Target, a DUF1284 domain-containing protein from Eubacteriales: MLEIRPHHLLCMRAFIGRGYSKDFTDNMTDIILSLNKSKNQDIKITANLDSVCYKCPNNIDYKFCTTDKEVIEMDKKIMDYFNIKEGIYIYEKIENLIYNNISEEIIEEVCKNCSWYKKTNCKELILLKSKGELLVNGK

Starting minibinder: GNLKKYIGKNLSEEEVMELAKRHIEIADKAPVYERYDVLLKLAKEDGISEFMAEVFFQVYLLLKSYGLKPDDAKEEIKEVMKILQ

The predicted pose of the binder on its target:
């Protein structure tokens, strides 16, 4: 069962094949492909280290350590905005809950202190997903 | 309009759809870790934006997830362009 931090539910849809390392990028790709292939699978929502983080410490230990407070705050904000608790969910239901209710204001508030947010088009990609049938054509 | 802002030059819907197909075909032949770098290089060569290379990568992941072919990128890009207008 995949374990997913709340803020990774946003970041996976802004993922462009870049990350801290080849191992991190390969792991993120595999998780995204698995979730897309079986959207009705169970996932565990956790506000701690998750399946994505598993490959992160091997390559970016110092940076991973320096962002724990910020990442925990991002997760808490998402949980509060969408009324999500830690637990087991059907992935498609949690994805729909978030992307049917996401807004530019929420993205800005959640992501404003993220180092990737200033360097990439995360906001635009997340909003594209929320408005578009692009990533949900298979409904 | 808004399309030039996102694409980086004036292209028709059909031209963007064909670029997506060709860029994704080339990237699909590259090692997994290098695929975005290939898309970024191709975007620079064809004078389109980095944002569109990012969109092409997202479309590529979607196609891969459903076992679809690069030609199927055209329909996804058509929908993207409707949203970006």
């Amino acid at each position: 069962m995949l374990e997913i931090r709340p803020h990774h539910l946003l970041c996976m849809r802004a993922f462009i094949g870049r990350g801290y390392s080849k191992d991190f990028t390969d792991n993120m790709t595999d998780i995204i492909l698995s979730l897309n292939k079986s959207k009705n699978q169970d996932i565990k929502i956790t506000a701690n280290l998750d399946s994505v983080c598993y490959k992160c410490p091997n390559n970016i230990d110092y940076k991973f350590c320096t962002t724990d407070k910020e990442v925990i705050e991002m997760d808490k904000k998402i949980m509060d905005y969408f009324n999500i608790k830690e637990g087991i969910y059907i992935y498609e239901k949690i994805e729909n809950l978030i992307y049917n209710n996401i807004s530019e204001e929420i993205i800005e508030e959640v992501c404003k202190n993220c180092s990737w947010y200033k360097k990439t088009n995360c906001k635009e990609l997340i909003l594209l997903k929320s408005k578009g049938e692009l990533l949900v054509n298979g409904k | 309009g808004n399309l030039k802002k996102y694409i980086g030059k004036n292209l028709s819907e059909e031209e963007v759809m064909e670029l997506a197909k060709r860029h994704i075909e080339i990237a699909d032949k590259a090692p997994v870790y290098e695929r975005y770098d290939v898309l970024l290089k191709l975007a620079k060569e064809d004078g389109i934006s980095e944002f569109m290379a990012e969109v092409f990568f997202q479309v590529y992941l979607l196609l891969k997830s459903y076992g679809l072919k690069p030609d199927d990128a055209k329909e996804e890009i058509k929908e993207v362009m409707k949203i970006l207008q």

All structures and effects on binding described here were predicted by a model, and none was measured in a laboratory.

## Candidate 1: L62E

L62E was predicted to be harmless, with no clear benefit, so the starting sequence remained the working design. Leu62, on binder helix 4, had rested against target Leu135. Glutamate kept that contact, presumably through the nonpolar stem of its side chain.

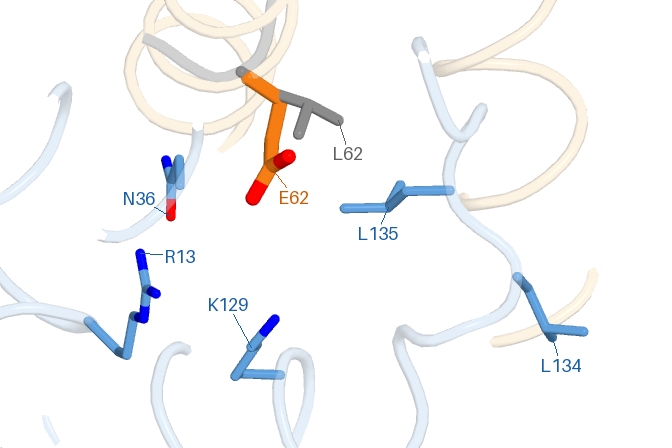
L62E near target Arg13, Asn36, Lys129, Leu134 and Leu135, with the old side chain gray, the new one orange and target residues blue. Here and below, any dashes link polar atoms that lie close in one sampled model; the text counts only contacts that most of the models share.

## Candidate 2: N10G/Y36F/L62E/V80I

The combination N10G/Y36F/L62E/V80I was predicted to stabilize the complex and became the working design. On binder helix 5, Val80 had touched target Leu128, and the larger isoleucine reached Leu134 as well. The binder's Phe36, on helix 3, kept the tyrosine's contacts with target Ile16 and Arg18, while Glu62 only grazed the target and loop position 10 made no lasting contact. Fuller hydrophobic packing at position 80 was a plausible cause, though this candidate did not isolate it.

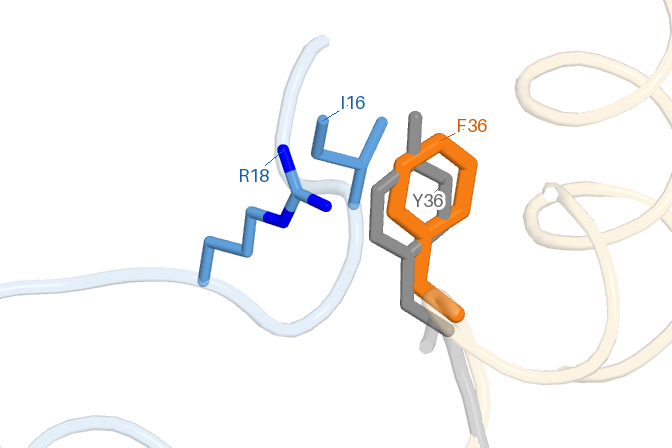
Y36F beside target Ile16 and Arg18.

## Candidate 3: D37W/L61W/E76M/I80V

D37W/L61W/E76M/I80V was predicted to be very harmful and was dropped. Replacing binder Asp37 removed a salt bridge to target Arg18. Binder Leu61 had sat against target Ile32, whereas the bulky tryptophan met Thr29 and Leu33 instead. Binder Val80 lost target Leu128, and position 76 still only brushed target Leu134. The lost charge pair and the altered packing could both have contributed.

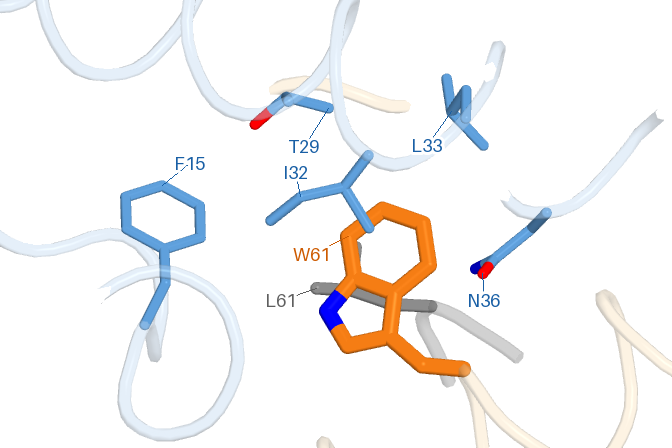
L61W among target Phe15, Thr29, Ile32, Leu33 and Asn36.

## Candidate 4: Y33H/V38A/E79A/I83L

Together, Y33H/V38A/E79A/I83L were predicted to leave stability about the same, and were not kept. Binder His33 retained the tyrosine's contact with target Lys22, though not with Thr25. Leucine at binder position 83 met target Leu128 and Lys131, as the similarly sized isoleucine had. Binder positions 38 and 79 had no stable contacts to lose.

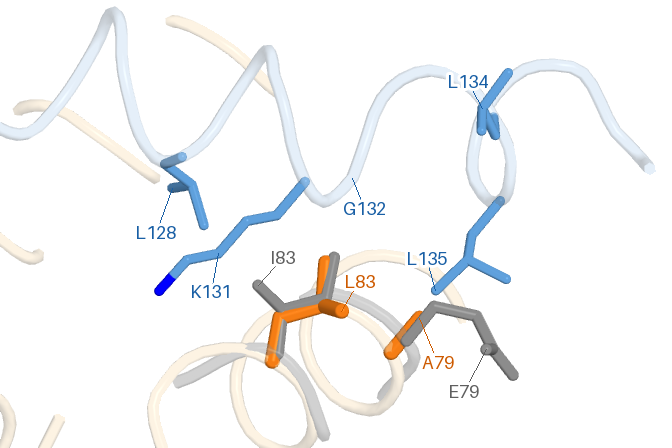
I83L and E79A near target Leu128, Lys131, Leu134 and Leu135.

## Candidate 5: I80V

On its own, I80V was predicted to destabilize the complex, so isoleucine stayed. Binder Ile80 had nestled against target Leu128 and Leu134, which valine, one carbon smaller, scarcely reached. This suggested that filling the space beside these leucines accounted for at least part of the gain in candidate 2.

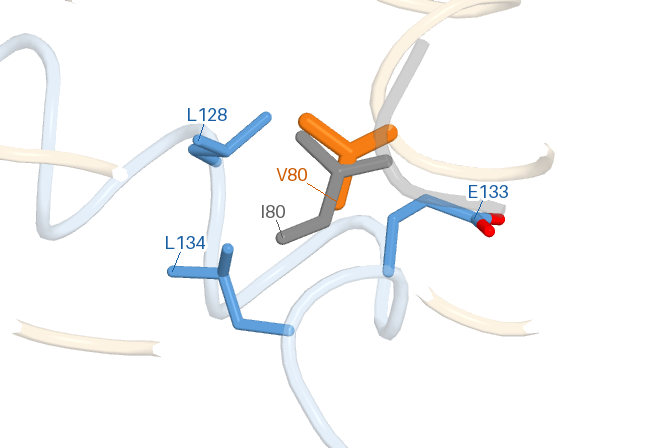
I80V with target Leu128, Glu133 and Leu134.

## Candidate 6: E54I/F57V/K64E/I83L

E54I/F57V/K64E/I83L was predicted to destabilize the complex severely and was discarded. The binder could not be placed reliably, leaving only the old contacts to interpret. Its Glu54 had hydrogen-bonded to target Asn121, its Phe57 had covered target Phe15, Ile16 and Gly17, and its Lys64 had touched target Leu33. Since I83L had been tolerated in candidate 4, these helix 4 changes were the likelier causes.

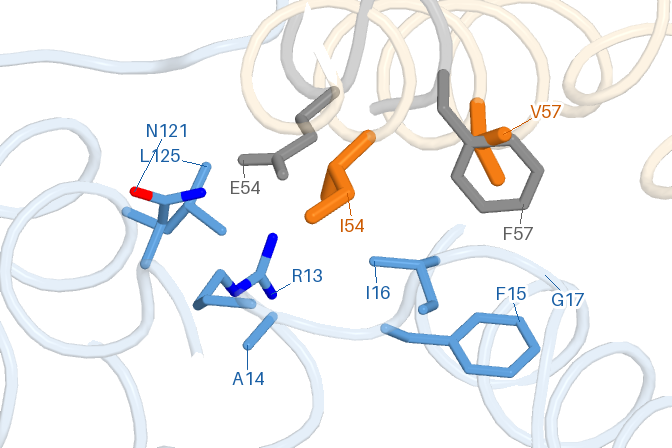
E54I and F57V near target Phe15, Ile16, Gly17, Asn121 and Leu125.

## Candidate 7: F36L/F51Y/F57L/E62D

The prediction for F36L/F51Y/F57L/E62D was strongly harmful, and the working design stood. No dependable binding arrangement emerged. Binder Phe36 and Phe57 had both lain against the target loop around Ile16, and binder Phe51 against target Asn121, Glu124 and Leu125. Leucines may have covered that loop less well than flat rings, but the added hydroxyl at 51 or the shorter acid at 62 could also have mattered.

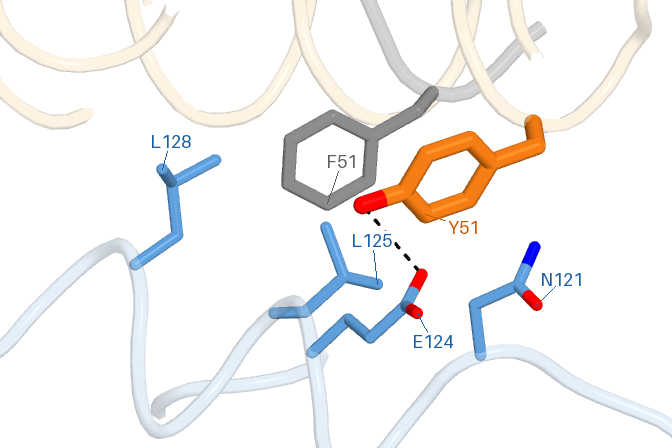
F51Y beside target Asn121, Glu124, Leu125 and Leu128.

## Candidate 8: D37N/E54D/I80H/I83E

D37N/E54D/I80H/I83E was predicted to be highly destabilizing and was rejected. The binder's position became uncertain. Its Ile80 and Ile83, both formerly against target Leu128, had become polar residues, probably a poor match for that greasy surface. The other changes removed the charge that paired with target Arg18 and shortened the side chain that reached target Asn121.

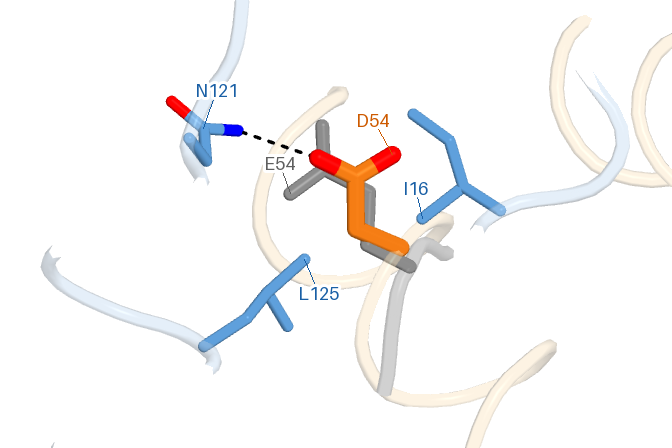
E54D with target Ile16, Asn121 and Leu125.

## Candidate 9: F36Y/E54L/Q58F/E79F

A large destabilization was predicted for F36Y/E54L/Q58F/E79F, which was set aside. The new contacts could not be trusted. Previously, binder Gln58 had hydrogen-bonded to the backbone of target Phe15, and binder Glu54 to target Asn121. Phenylalanine and leucine side chains cannot form those bonds, which offered a possible explanation.

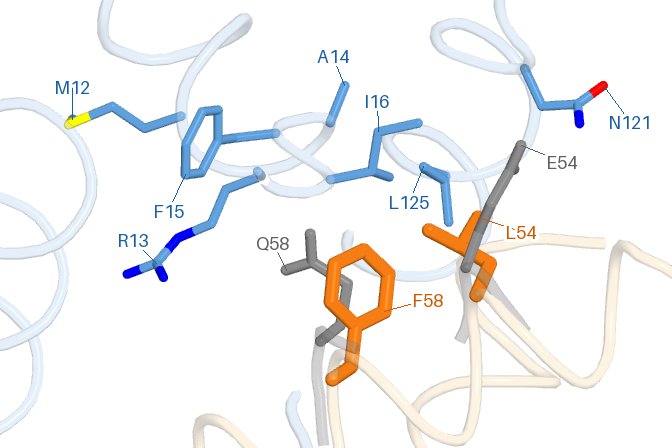
Q58F and E54L, laid onto the earlier design's pose, near target Phe15, Ile16, Asn121 and Leu125.

## Candidate 10: E79K

E79K was predicted to be neither helpful nor harmful and was not adopted. Binder Glu79 had no persistent partner on the target, and lysine only skimmed target Leu135 and Val136. Charge seemed to matter little at this peripheral position.

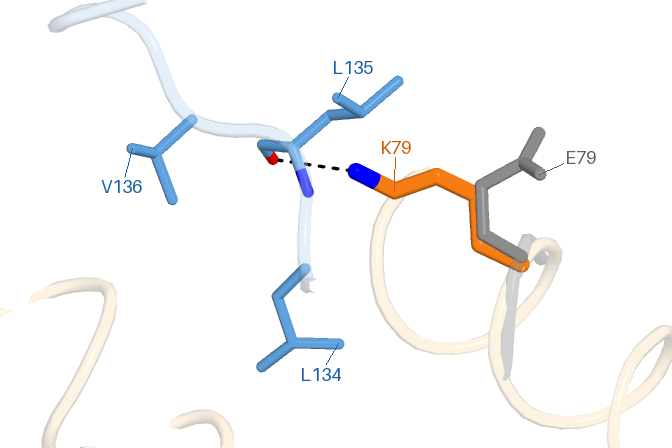
E79K near target Leu134, Leu135 and Val136.

## Candidate 11: Y60W

Y60W left the predicted stability essentially unchanged, and the working design kept tyrosine. Neither ring at this position on binder helix 4 made steady contact with the target, consistent with the neutral result.

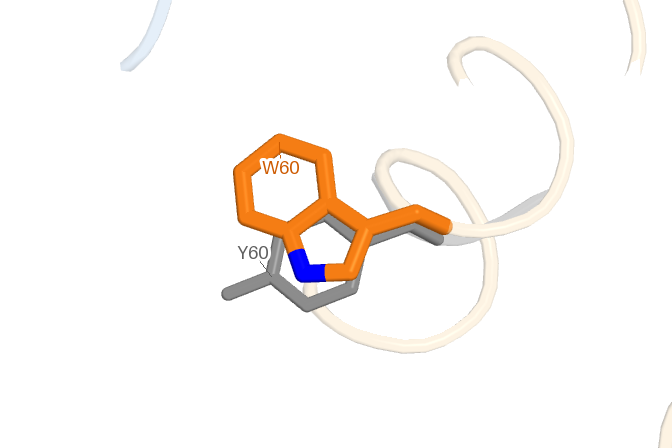
Y60W, with no target residue close enough to be drawn.

## Candidate 12: F36Y/E54S

The pair F36Y/E54S was predicted to be harmless but was not carried forward. Binder Tyr36 met target Ile16 and Arg18, as phenylalanine had. Binder Ser54 kept contact with target Leu125 while giving up Ile16 and the hydrogen bond to Asn121. That bond therefore looked dispensable, which weakened it as an explanation for the earlier losses.

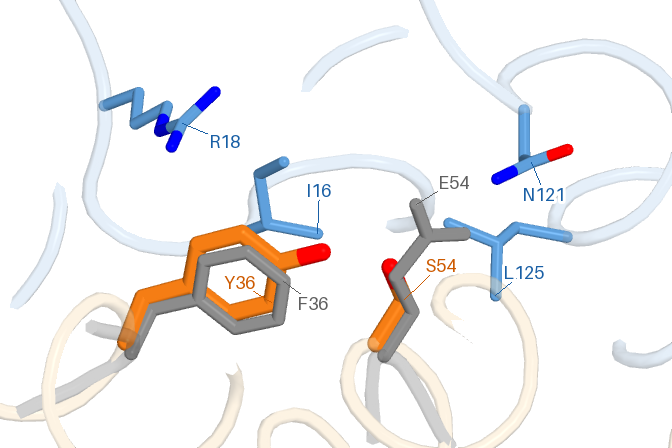
E54S and F36Y with target Ile16, Arg18, Asn121 and Leu125.

## Candidate 13: E54Y/S65H

E54Y/S65H was predicted to destabilize the complex greatly and was abandoned. No reliable bound structure was obtained. Binder Ser65 had hydrogen-bonded to target Asn36, and binder Glu54 had fitted among target Ile16, Asn121 and Leu125. Given the tolerance for serine at 54, crowding by either new ring, or loss of the Ser65 bond, seemed likelier than a need for glutamate.

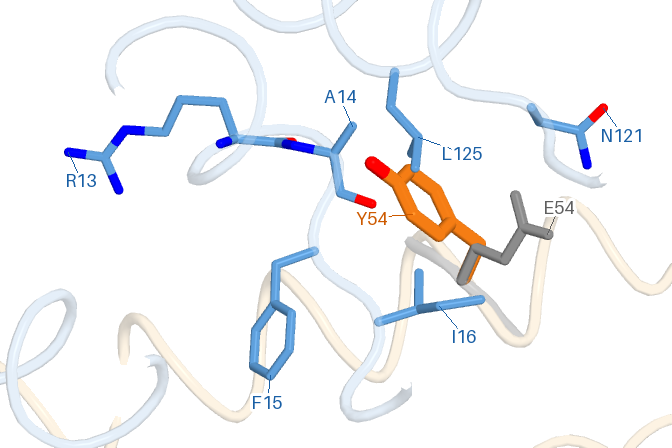
E54Y, superimposed on the earlier design's pose, near target Phe15, Ile16, Asn121 and Leu125.

## Candidate 14: K21A

K21A was predicted to be helpful and entered the working design. Position 21, on binder helix 2, had no steady target contact before or after. Elsewhere, binder Val55 met target Leu128, binder Gln58 met target Arg13, and target Asn36 hydrogen-bonded to the backbone of binder Leu61 in place of Ser65. Alanine favors helices and may have acted through the fold, but no direct contact explained the gain.

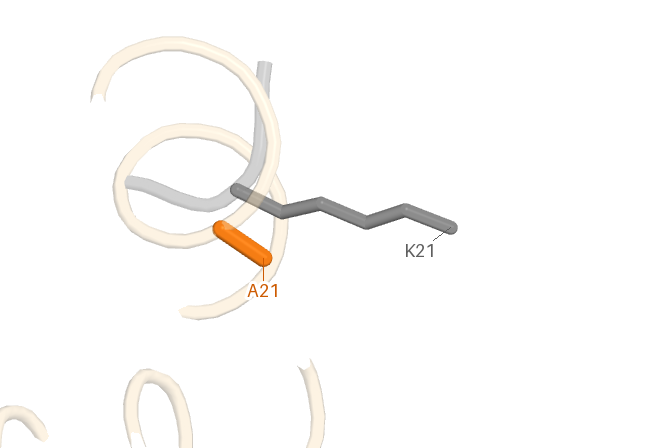
K21A, with no target residue near enough to be shown.

## Candidate 15: Y33S/E54W/F57H/E62Q

Y33S/E54W/F57H/E62Q was predicted to be severely harmful and went no further. Where the binder sat was unclear. In the working design, its Tyr33 had touched target Lys22, and its Glu62 had formed a salt bridge with target Lys39. Besides altering those residues, the candidate added bulk at 54 and made the ring at 57 smaller and more polar, so no single cause could be assigned.

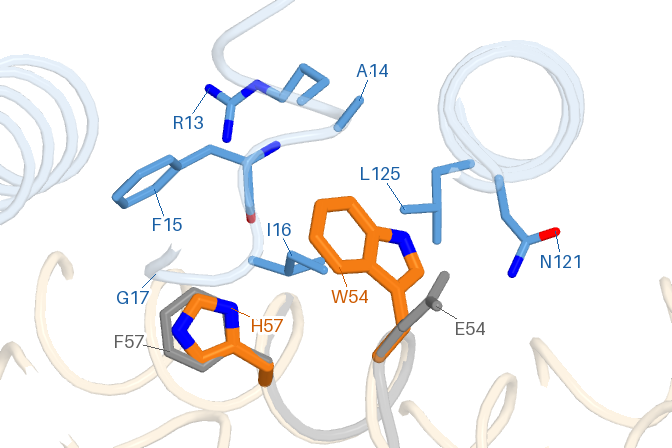
E54W and F57H, placed on the earlier design's pose, near target Phe15, Ile16, Gly17 and Asn121.

## Candidate 16: R35K/Y60W

R35K/Y60W was predicted to stabilize the complex, and both changes joined the working design. Binder Trp60 now leaned on target Thr29, while position 35 remained without a steady contact. Binder Val32 gained target Phe15 and Thr25, and binder Glu62 gained target Leu135, although the contacts acquired in candidate 14 disappeared. Y60W alone had been neutral, so any benefit from the larger ring may have depended on Lys35 or Ala21 in the binder.

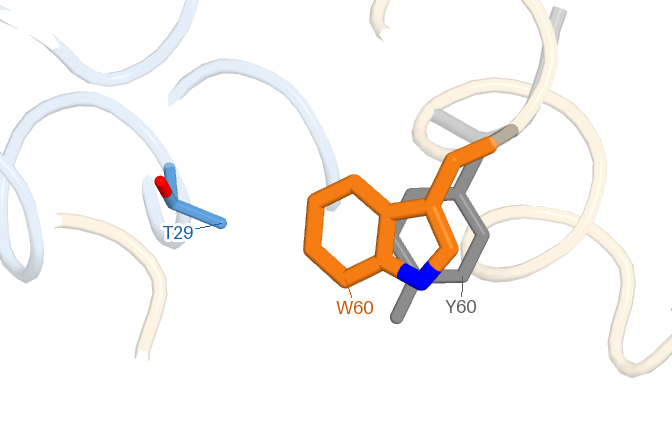
Y60W beside target Thr29.

## Candidate 17: F36Q/F51N/W60V/S65V

With F36Q/F51N/W60V/S65V, the complex was predicted to be far less stable, and none of the changes was kept. The model found no convincing placement. The binder had lost rings that contacted target Ile16, Leu125 and Thr29, along with the serine hydroxyl that bonded to target Asn36. The combined loss of packing surface was a likely contributor.

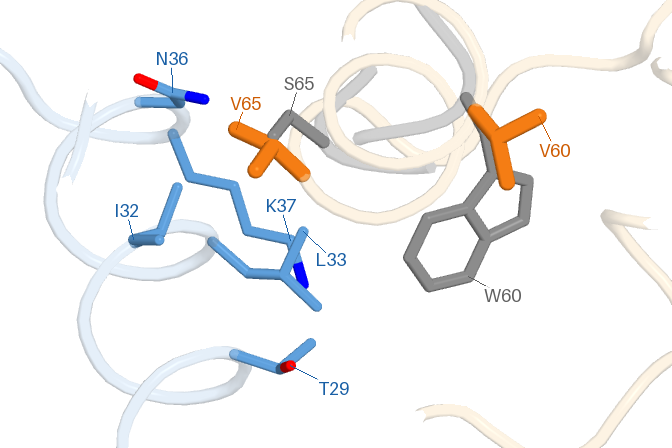
S65V and W60V, overlaid on the earlier design's pose, near target Thr29, Ile32, Leu33 and Asn36.

## Candidate 18: E54S/Y66K/E76Q/E79A

E54S/Y66K/E76Q/E79A was predicted to be harmless overall, leaving the working design in place. Binder Ser54 again touched only target Leu125. Replacing binder Tyr66 removed its contacts with target Asn36 and Val136, including a hydrogen bond to the Asn36 backbone. Binder Gln76 kept target Leu135, and position 79 shifted from target Leu134 to Val136. Binder Ser65 also lost its hydrogen bond, but a new one from binder Gln58 to the backbone of target Met12 may have helped compensate.

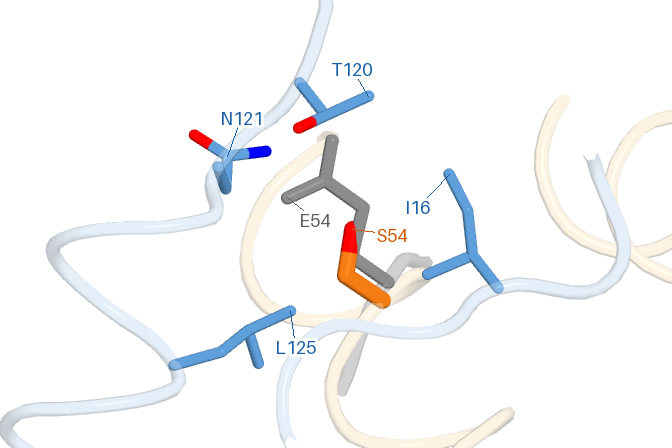
E54S with target Ile16, Thr120, Asn121 and Leu125.

## The final design

Candidate 16 was the best overall. It carried N10G/K21A/R35K/Y36F/Y60W/L62E/V80I and was predicted to form a far more stable complex than the starting design, with a confidently modelled interface.

Final sequence: GNLKKYIGKGLSEEEVMELAARHIEIADKAPVYEKFDVLLKLAKEDGISEFMAEVFFQVWLELKSYGLKPDDAKEEIKEIMKILQ

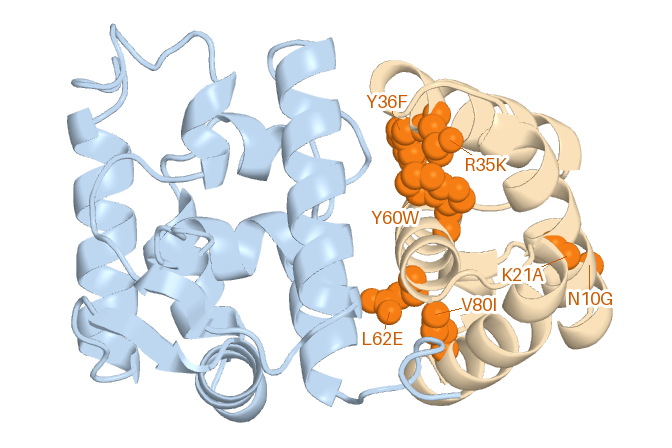
The whole final complex, with the target pale blue, the binder pale orange and side chains that differ from the start as orange spheres.

## What the target wants from a binder

The predictions favored aromatic rings at binder positions 36 and 57, against the target loop from Phe15 to Arg18, and phenylalanine at 51, against target Leu125. They also favored large aliphatic residues facing target Leu128: isoleucine over valine at 80, a preference tested in isolation, and isoleucine or leucine at 83. The best design kept binder Leu61 against target Ile32, along with polar links from binder Asp37, Gln58 and Ser65 to target Arg18, the Phe15 backbone and Asn36, respectively. Binder Trp60 was favored only alongside Lys35 and Ala21.

Binder position 79 was permissive, and position 54 accepted glutamate or serine. The predictions argued against bulky or hydrophobic residues at 54, polar ones at 80 and 83, and removing the rings at 36, 51 and 57, although each of these cautions rested on candidates with several changes at once.